# Nanobody design review: a helical site on antibiotic biosynthesis monooxygenase

This site asks a binder to cover exposed aromatic and aliphatic side chains while satisfying the charged and polar groups among them, which lose contact with water when buried. It is a mostly helical surface of the antibiotic biosynthesis monooxygenase from a Steroidobacteraceae bacterium, and the binder is a 122-residue nanobody.

Target sequence: MYRIVWEYDVRPEQITQFEQVYSSEGLWAQFFRNSADYIGTELFRATGETRRYITLDRWRSRAAYEAFRKTFAADYAHLDEWCERLVEHERTLGVTDDGKD

Starting nanobody: QVQLVESGGGSVQAGGSLRLSCAASGSTSSILTVGWYRQAPGKQRELVAAISRTGVTIYADFVKGRFTISRDNAKNTVYLQMNSLKPEDTAVYYCKALDLEGLRRGRSGLYWGQGTQVTVSS

Folding the sequences together gives this model.
């Protein structure tokens, strides 16, 4: 199990759109579901924050995630260009990998 | 396969309005996003506005409420209503779609239209 944790500072006027796009049934999840190795995304709002969000993305393996990113680099960049207008800042908080495949 | 056909471009004077249409044909049920991009001479293509399958809309900062993106699901058509046009809006406007069916087949799902010219004179 490969897990990726992201943090976002969301533009105040974009919070509703951000939540729809980054939800477990949103734009990114629908895109990633084209890989059988994608497990899911969970969206969290930080306690006491109005604009800080965290996502947890789960994949069967790091290799599967990286292969998807390589194969669909242009498609990923297309969505990333769209979504960067929703946030002021985005960063990876970290990854975990239990090596199970 | 997805095909995109733009229409509605033309010449207008500053302050005028145009409505661009992007008609999608082929297997359209798996289109995730449709967006409008523009390219002025000597510049890179830039996003203008986009709309998702569920109706989420995104606008570039330079739009500042002058343009509105919308869609008619029955016609598989996405519109860009452009009001208060400025000479700086002169560009070729392209429709772009991301179609999930291509991804399921292991290929890129990105499709471009051929573009429509918008010319705004002062």
């Amino acid at each position: 199990m490969y897990r990726i944790v992201w943090e976002y500072d969301v533009r105040p006027e974009q919070i509703t759109q951000f939540e729809q796009v980054y939800s477990s049934e949103g734009l990114w999840a629908q895109f990633f579901r084209n890989s059988a190795d994608y497990i899911g995304t969970e969206l969290f709002r930080a306690t006491g924050e109005t604009r800080r969000y965290i996502t947890l993305d789960r994949w069967r393996s790091r290799a599967a995630y990286e292969a998807f990113r390589k194969t669909f680099a242009a498609d990923y960049a297309h969505l990333d260009e769209w979504c960067e207008r929703l946030v002021e800042h985005e960063r990876t908080l970290g990854v975990t990998d239990d090596g199970k495949d | 396969q997805v095909q995109l056909v733009e229409s509605g471009g033309g010449s207008v004077q500053a302050g005028g309005s145009l409505r661009l249409s992007c008609a999608a044909s082929g297997s359209t049920s798996s289109i995730l996003t449709v967006g409008w991009y523009r390219q002025a001479p000597g510049k890179q293509r830039e996003l203008v506005a986009a709309i998702s399958r569920t109706g989420v809309t995104i606008y570039a900062d330079f739009v500042k409420g002058r343009f509105t993106i919308s869609r008619d699901n029955a016609k598989n058509t996405v519109y860009l209503q452009m009001n208060s046009l400025k000479p700086e809006d002169t560009a070729v406007y392209y429709c772009k779609a991301l179609d999930l069916e291509g991804l399921r087949r292991g290929r890129s799902g990105l499709y471009w239209g051929q573009g429509t010219q918008v010319t705004v004179s002062s």

All structures here are models, and every verdict on binding is predicted from them rather than measured. Numbering runs sequentially along each chain, without an antibody scheme. Each mutant is made from, and compared with, the best design so far, called the incumbent.

## V34→T

V34, in the binder's CDR1, makes no steady contact with the target. With threonine there, the mutant ranks higher and becomes the incumbent. T34 has no steady partner either, although binder Y37 now rests against target E81. The effect is presumably indirect, and the contacts do not establish its cause.

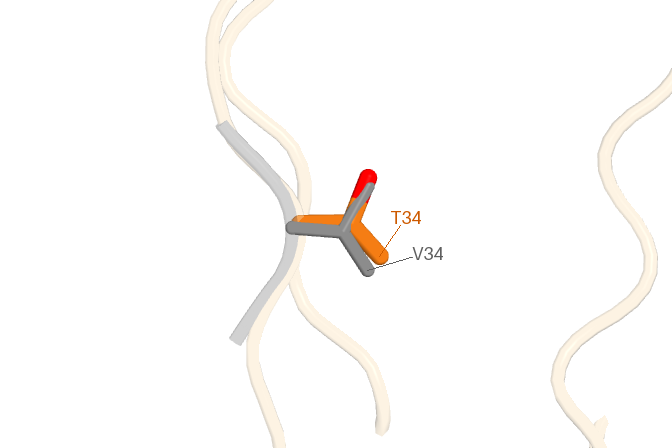
V34→T is shown with the old side chain gray and the new one orange; target residues, blue in other close-ups, are too distant to appear. These views use one predicted model apiece and draw its polar contacts as dashes; the discussion ignores those that don't recur across predictions.

## V56→H and Y59→Q

In CDR2, V56 lies against target Q17, Q20 and W82, while Y59 grazes target R85. Replacing both gives a far lower predicted affinity. The nanobody docks differently, with H56 against target T71 and Q59 lacking a steady partner. A larger, polar ring may fit poorly beside W82, but neither replacement is tested alone.

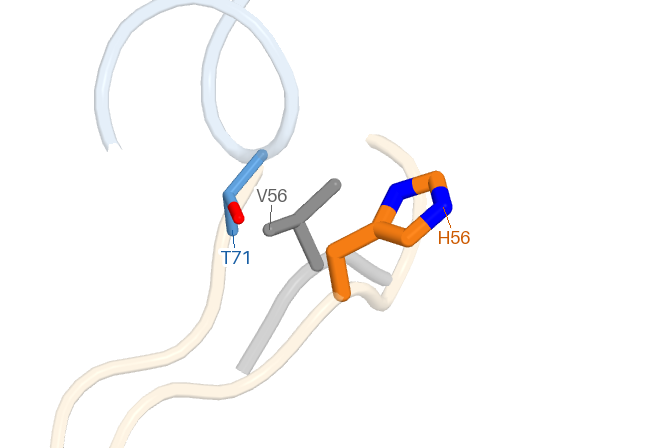
V56→H appears with target T71, the old binder laid onto the new pose.

## I58→Q

Binder I58 covers target W82 and R85. The glutamine mutant ranks far worse, and the model cannot place it reliably. An amide is probably a poor substitute for a branched hydrocarbon against an indole ring and the aliphatic stem of an arginine.

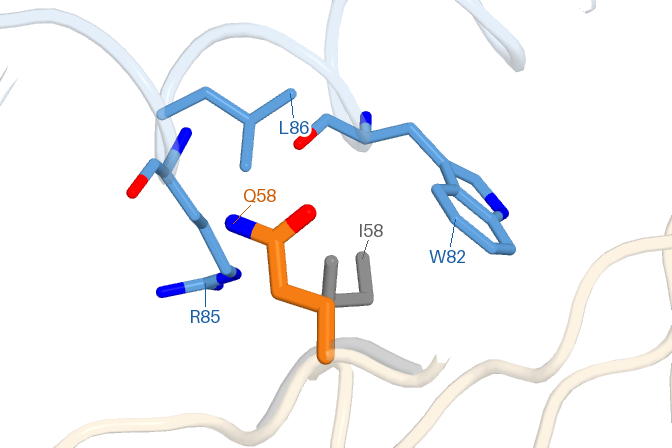
I58→Q is overlaid on the earlier pose, with target W82, R85 and L86.

## S52→Q and T57→V

Binder S52 sits against target L27 and W82, and T57 only brushes target Q17. The predicted effect of the pair is strongly negative, and no dependable binding mode emerges. Glutamine may be too long for the space serine occupies, though the loss of the T57 hydroxyl could also matter.

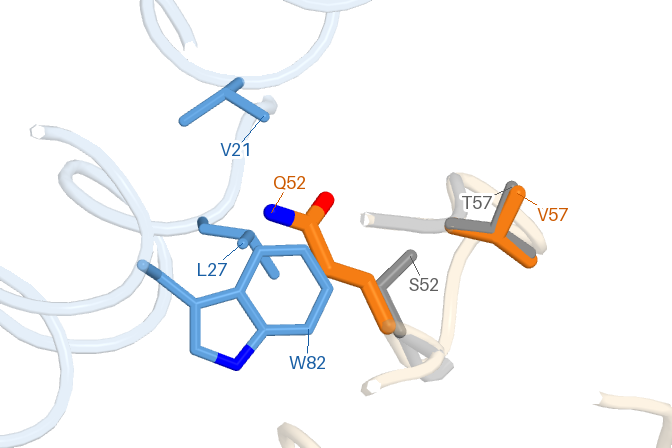
S52→Q and T57→V are overlaid on the earlier pose, with target V21, L27 and W82.

## L103→S

L103 in CDR3 nestles against target F31, N34 and F72. Predicted affinity is much lower with serine. S103 still reaches N34 and F72 and adds a hydrogen bond to target D75, but it loses F31, and binder Y37 no longer packs against target E81. The new bond apparently cannot repay the loss of nonpolar cover over the aromatic patch.

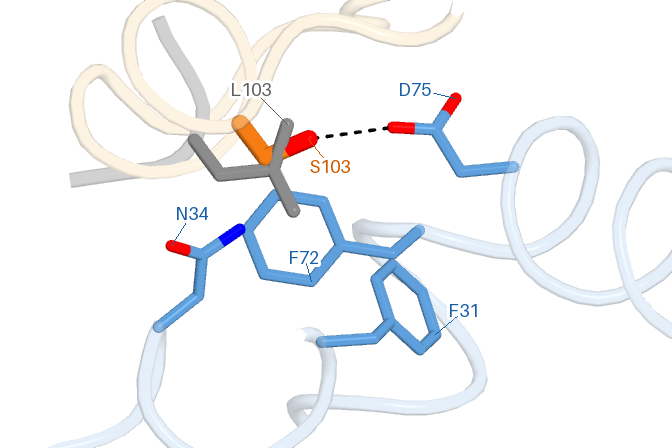
L103→S is shown among target F31, N34, F72 and D75.

## Y59→F and L100→F

Binder Y59 makes glancing contact with target R85, while L100 rests on target Q30 and F31. With phenylalanine at both positions, the mutant ranks far lower. Its placement is uncertain, so no new contacts can be assigned. A rigid ring may not fit where L100 does, but the two replacements cannot be separated.

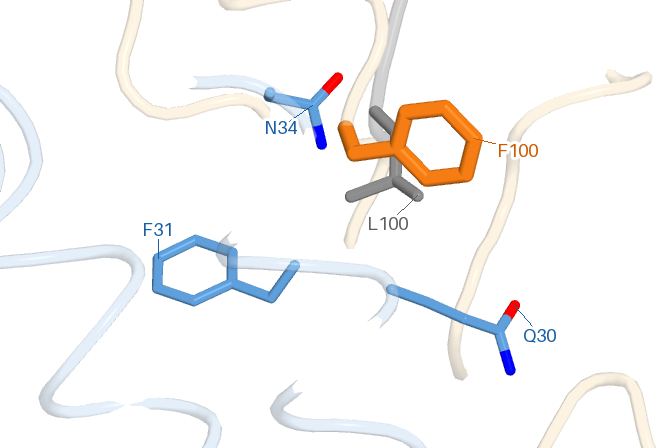
L100→F is overlaid on the earlier pose, with target Q30, F31 and N34.

## T33→F

T33 in CDR1 touches target L27 and W82 and forms a hydrogen bond with target H78. Phenylalanine has a large negative predicted effect, leaving the complex without a trustworthy arrangement. The replacement removes the hydroxyl and adds considerable bulk, either of which could upset this central position.

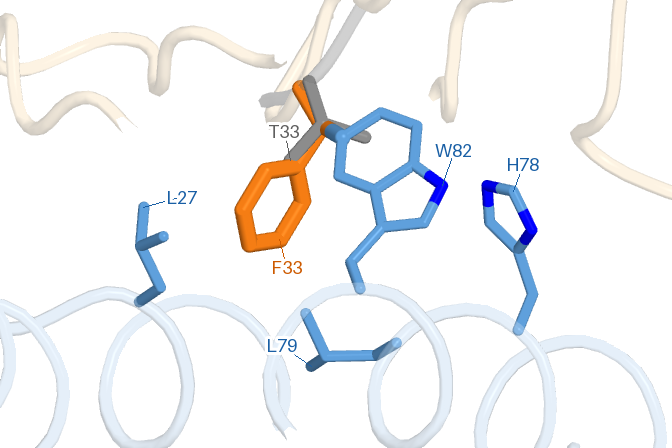
T33→F is shown with target L27, H78, L79 and W82.

## G102→P and R105→Y

Neither G102 nor R105, both in CDR3, holds a steady contact with the target. The double mutant ranks better and becomes the incumbent, carrying both replacements forward alongside T34. P102 and Y105 also lack steady partners, and the packing of binder Y37 against target E81 disappears, so contacts do not explain the gain. Proline might stiffen the loop that presents L100 and L103, but the tyrosine could equally be responsible.

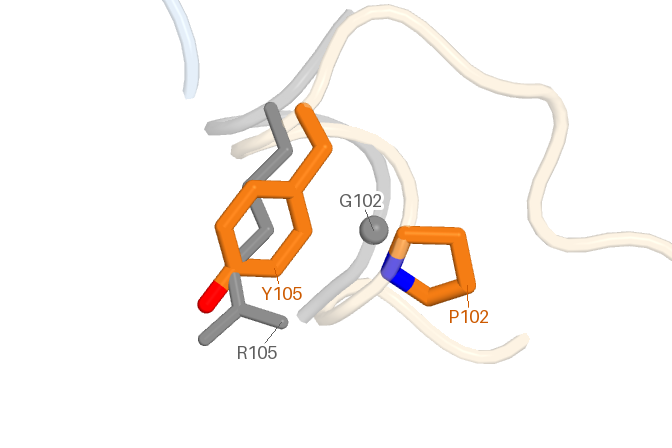
G102→P and R105→Y are shown, with no target residue near enough to draw.

## I58→N

In the incumbent, I58 still lies across target W82 and R85. The asparagine mutant ranks lower. It adopts another pose, in which N58 hydrogen-bonds to the backbone of target N34 and leans on target F72. Together with the glutamine result, this suggests that the original pose depends on a nonpolar side chain here.

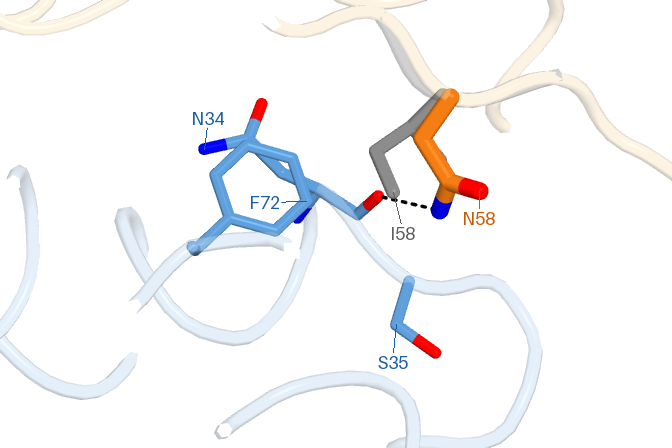
I58→N appears with target N34, S35 and F72, the old binder laid onto the new pose.

## R53→P and G106→D

R53 in CDR2 hydrogen-bonds to target Q30, and G106 in CDR3 skims target T71 and F72. Predicted affinity is far lower after the two replacements. P53 has no steady partner, while D106 remains as marginal as the glycine. Binder T57 gains a backbone hydrogen bond to target Q17, but binder T33 and S52 lose their packing against target L27 and W82, respectively. Proline may distort CDR2 as well as removing a bond, although aspartate could contribute to the drop.

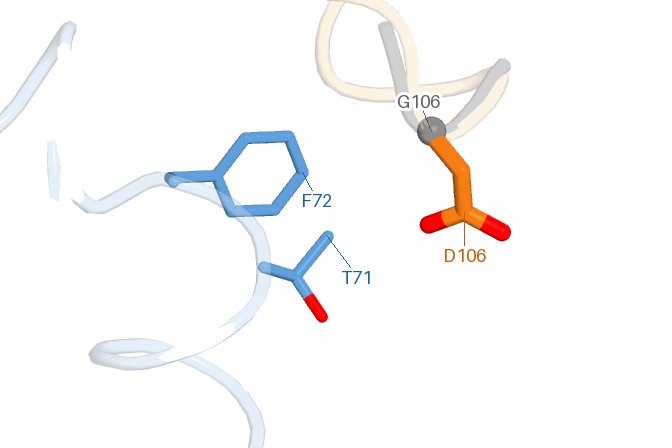
G106→D is shown beside target T71 and F72.

## S52→Y and G106→L

Binder S52 abuts target W82, while G106 lies at the fringe of target T71 and F72. Enlarging both yields a mutant that ranks much worse and cannot be docked with confidence. Crowding near W82 would fit both this result and the earlier S52→Q, but each comes with a second replacement.

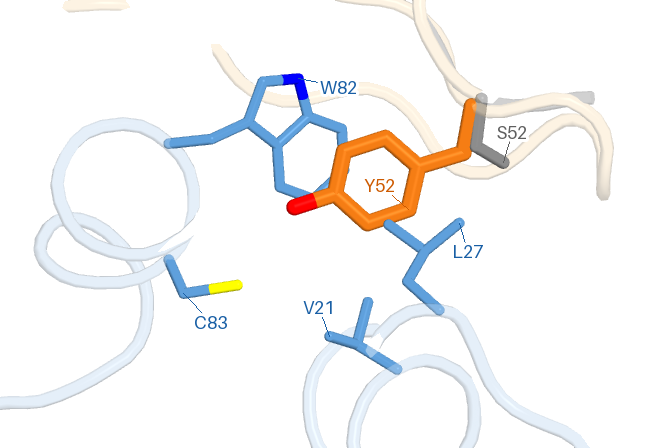
S52→Y is overlaid on the earlier pose, with target V21, L27, W82 and C83.

## L32→I and R107→D

L32 in CDR1 spans target L27, Q30 and L79, whereas R107 in CDR3 just reaches target F72. The predicted effect is sharply negative. The pose changes: I32 retains only L79, and the D107 backbone hydrogen-bonds to target Q20. Branching nearer the backbone may spoil the fit at position 32, or the charge reversal may disturb CDR3.

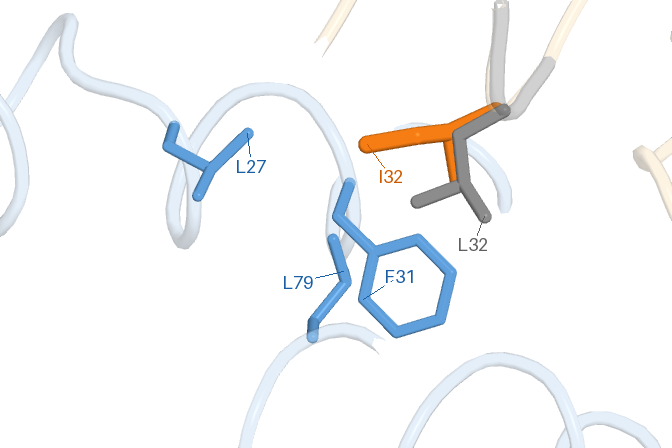
L32→I appears with target L27, F31 and L79, the old binder laid onto the new pose.

## V56→I and I58→N

Binder V56 meets target Q17, Q20 and W82, and I58 meets target W82 and R85. This mutant ranks far lower than the incumbent. In its altered pose, I56 touches target T71, and N58 again finds target F72 and the N34 backbone. The drop exceeds that of I58→N alone, suggesting that isoleucine adds a cost in this background.

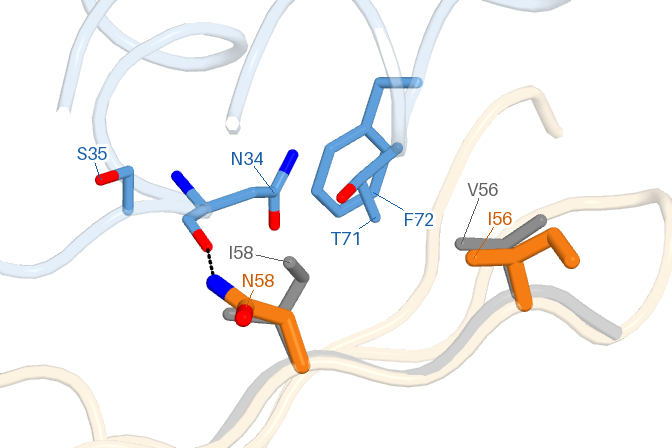
V56→I and I58→N appear with target N34, S35, T71 and F72, the old binder laid onto the new pose.

## G109→F

G109 in CDR3 uses its backbone to hydrogen-bond with target D75. Phenylalanine makes predicted affinity much lower, and the binding geometry is unresolved. Glycine probably permits a close approach or a backbone conformation that a large side chain prevents.

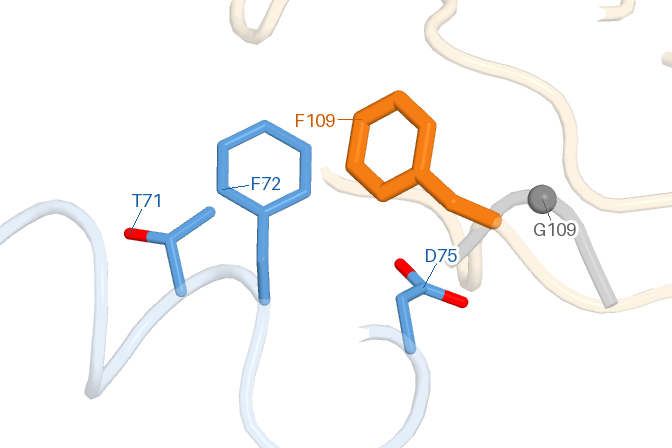
G109→F is shown with target T71, F72 and D75.

## T33→I and S108→R

Binder T33 bonds to target H78 while touching L27 and W82, and binder S108 hydrogen-bonds to target D75. Replacing both produces a mutant that ranks far worse, with no reliable orientation on the target. The loss of both hydroxyls is a plausible cause. Arginine could in principle pair with D75, but nothing here shows that it does.

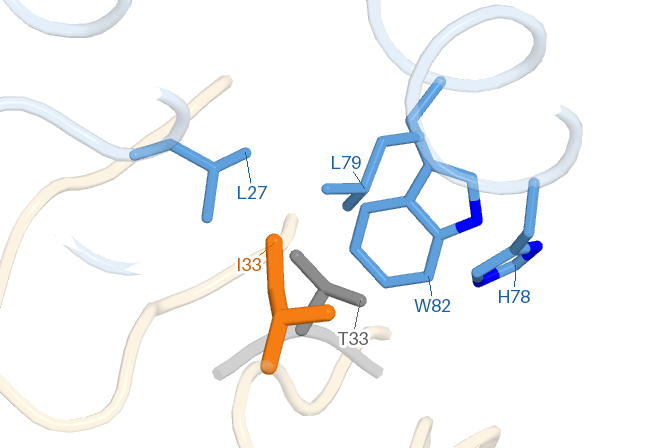
T33→I is shown with target L27, H78, L79 and W82.

## L98→H and S108→Y

L98 in CDR3 fits against target D75, H78 and L79, and binder S108 bonds to the same aspartate. Together the replacements have a strongly negative predicted effect. The model settles on no convincing complex, perhaps because two rings overcrowd the approach to this helix.

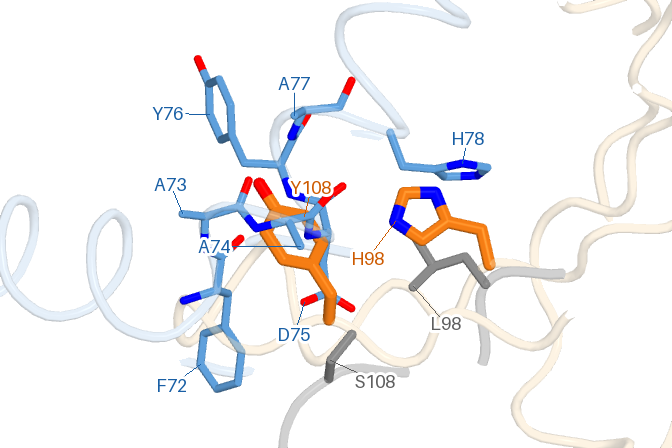
L98→H and S108→Y are overlaid on the earlier pose, with target residues F72 through H78.

## L98→N and G109→T

Binder L98 presses on target D75, H78 and L79, near the bond from the binder's G109 backbone to D75. The mutant ranks much lower, and its position on the target is undetermined. Asparagine may give up nonpolar packing, and threonine may strain the backbone; their shares are unknown.

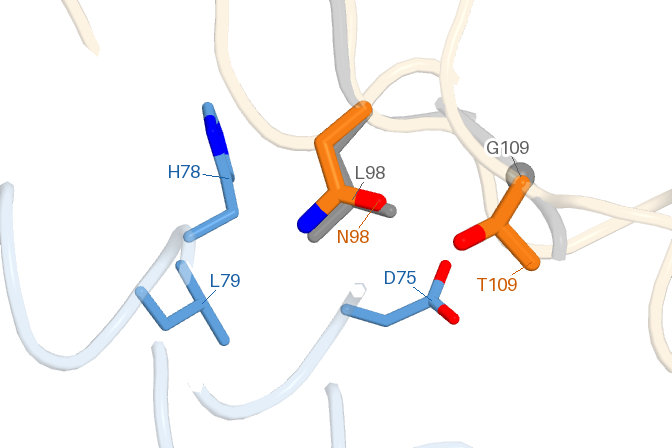
L98→N and G109→T are overlaid on the earlier pose, with target D75, H78 and L79.

## The design with V34→T, G102→P and R105→Y

The best design overall carries these three replacements. It ranks far better than the starting nanobody, and its interface is predicted with confidence.

Final sequence: QVQLVESGGGSVQAGGSLRLSCAASGSTSSILTTGWYRQAPGKQRELVAAISRTGVTIYADFVKGRFTISRDNAKNTVYLQMNSLKPEDTAVYYCKALDLEPLRYGRSGLYWGQGTQVTVSS

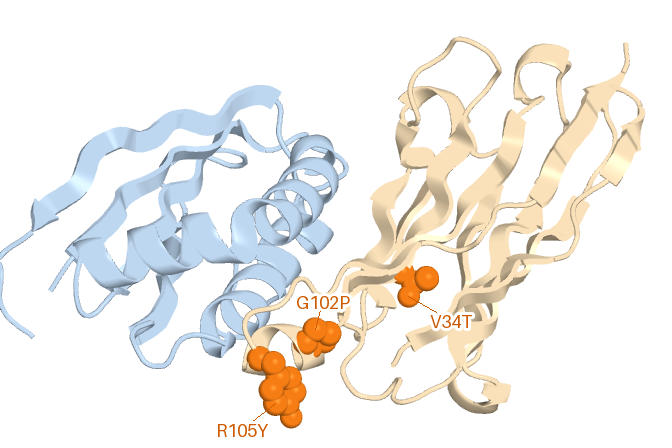
The whole final complex shows the target in pale blue and the binder in pale orange, with side chains that differ from the start as orange spheres.

## What this target wants from a binder

The predictions favor aliphatic cover over the target's nonpolar patches. Binder V56 and I58 cover target W82, helped by the small A50 and S52. Binder L100 and L103 cover target F31, with L103 extending to F72, while binder L32, L98 and L110 lie along the surface formed by target L27, H78 and L79.

Around that packing, the favored model matches polar groups closely. Target H78 takes hydrogen bonds from binder T33 and K96, and target D75 from binder S108 and the G109 backbone. Binder R53 bonds to target Q30, binder Y37 bonds to target E81, and binder D61 forms a salt bridge with target R11. Several of these roles rest on modeled contacts alone.

Single replacements give the clearest warnings: avoid amides at binder position 58, serine at 103, and phenylalanine at 33 or 109. Paired replacements suggest, less firmly, keeping 52 and 108 small and retaining leucine at 32, 98 and 100. The predicted gains come from positions without steady target contacts, which favors preserving the contact residues and varying the loop positions around them.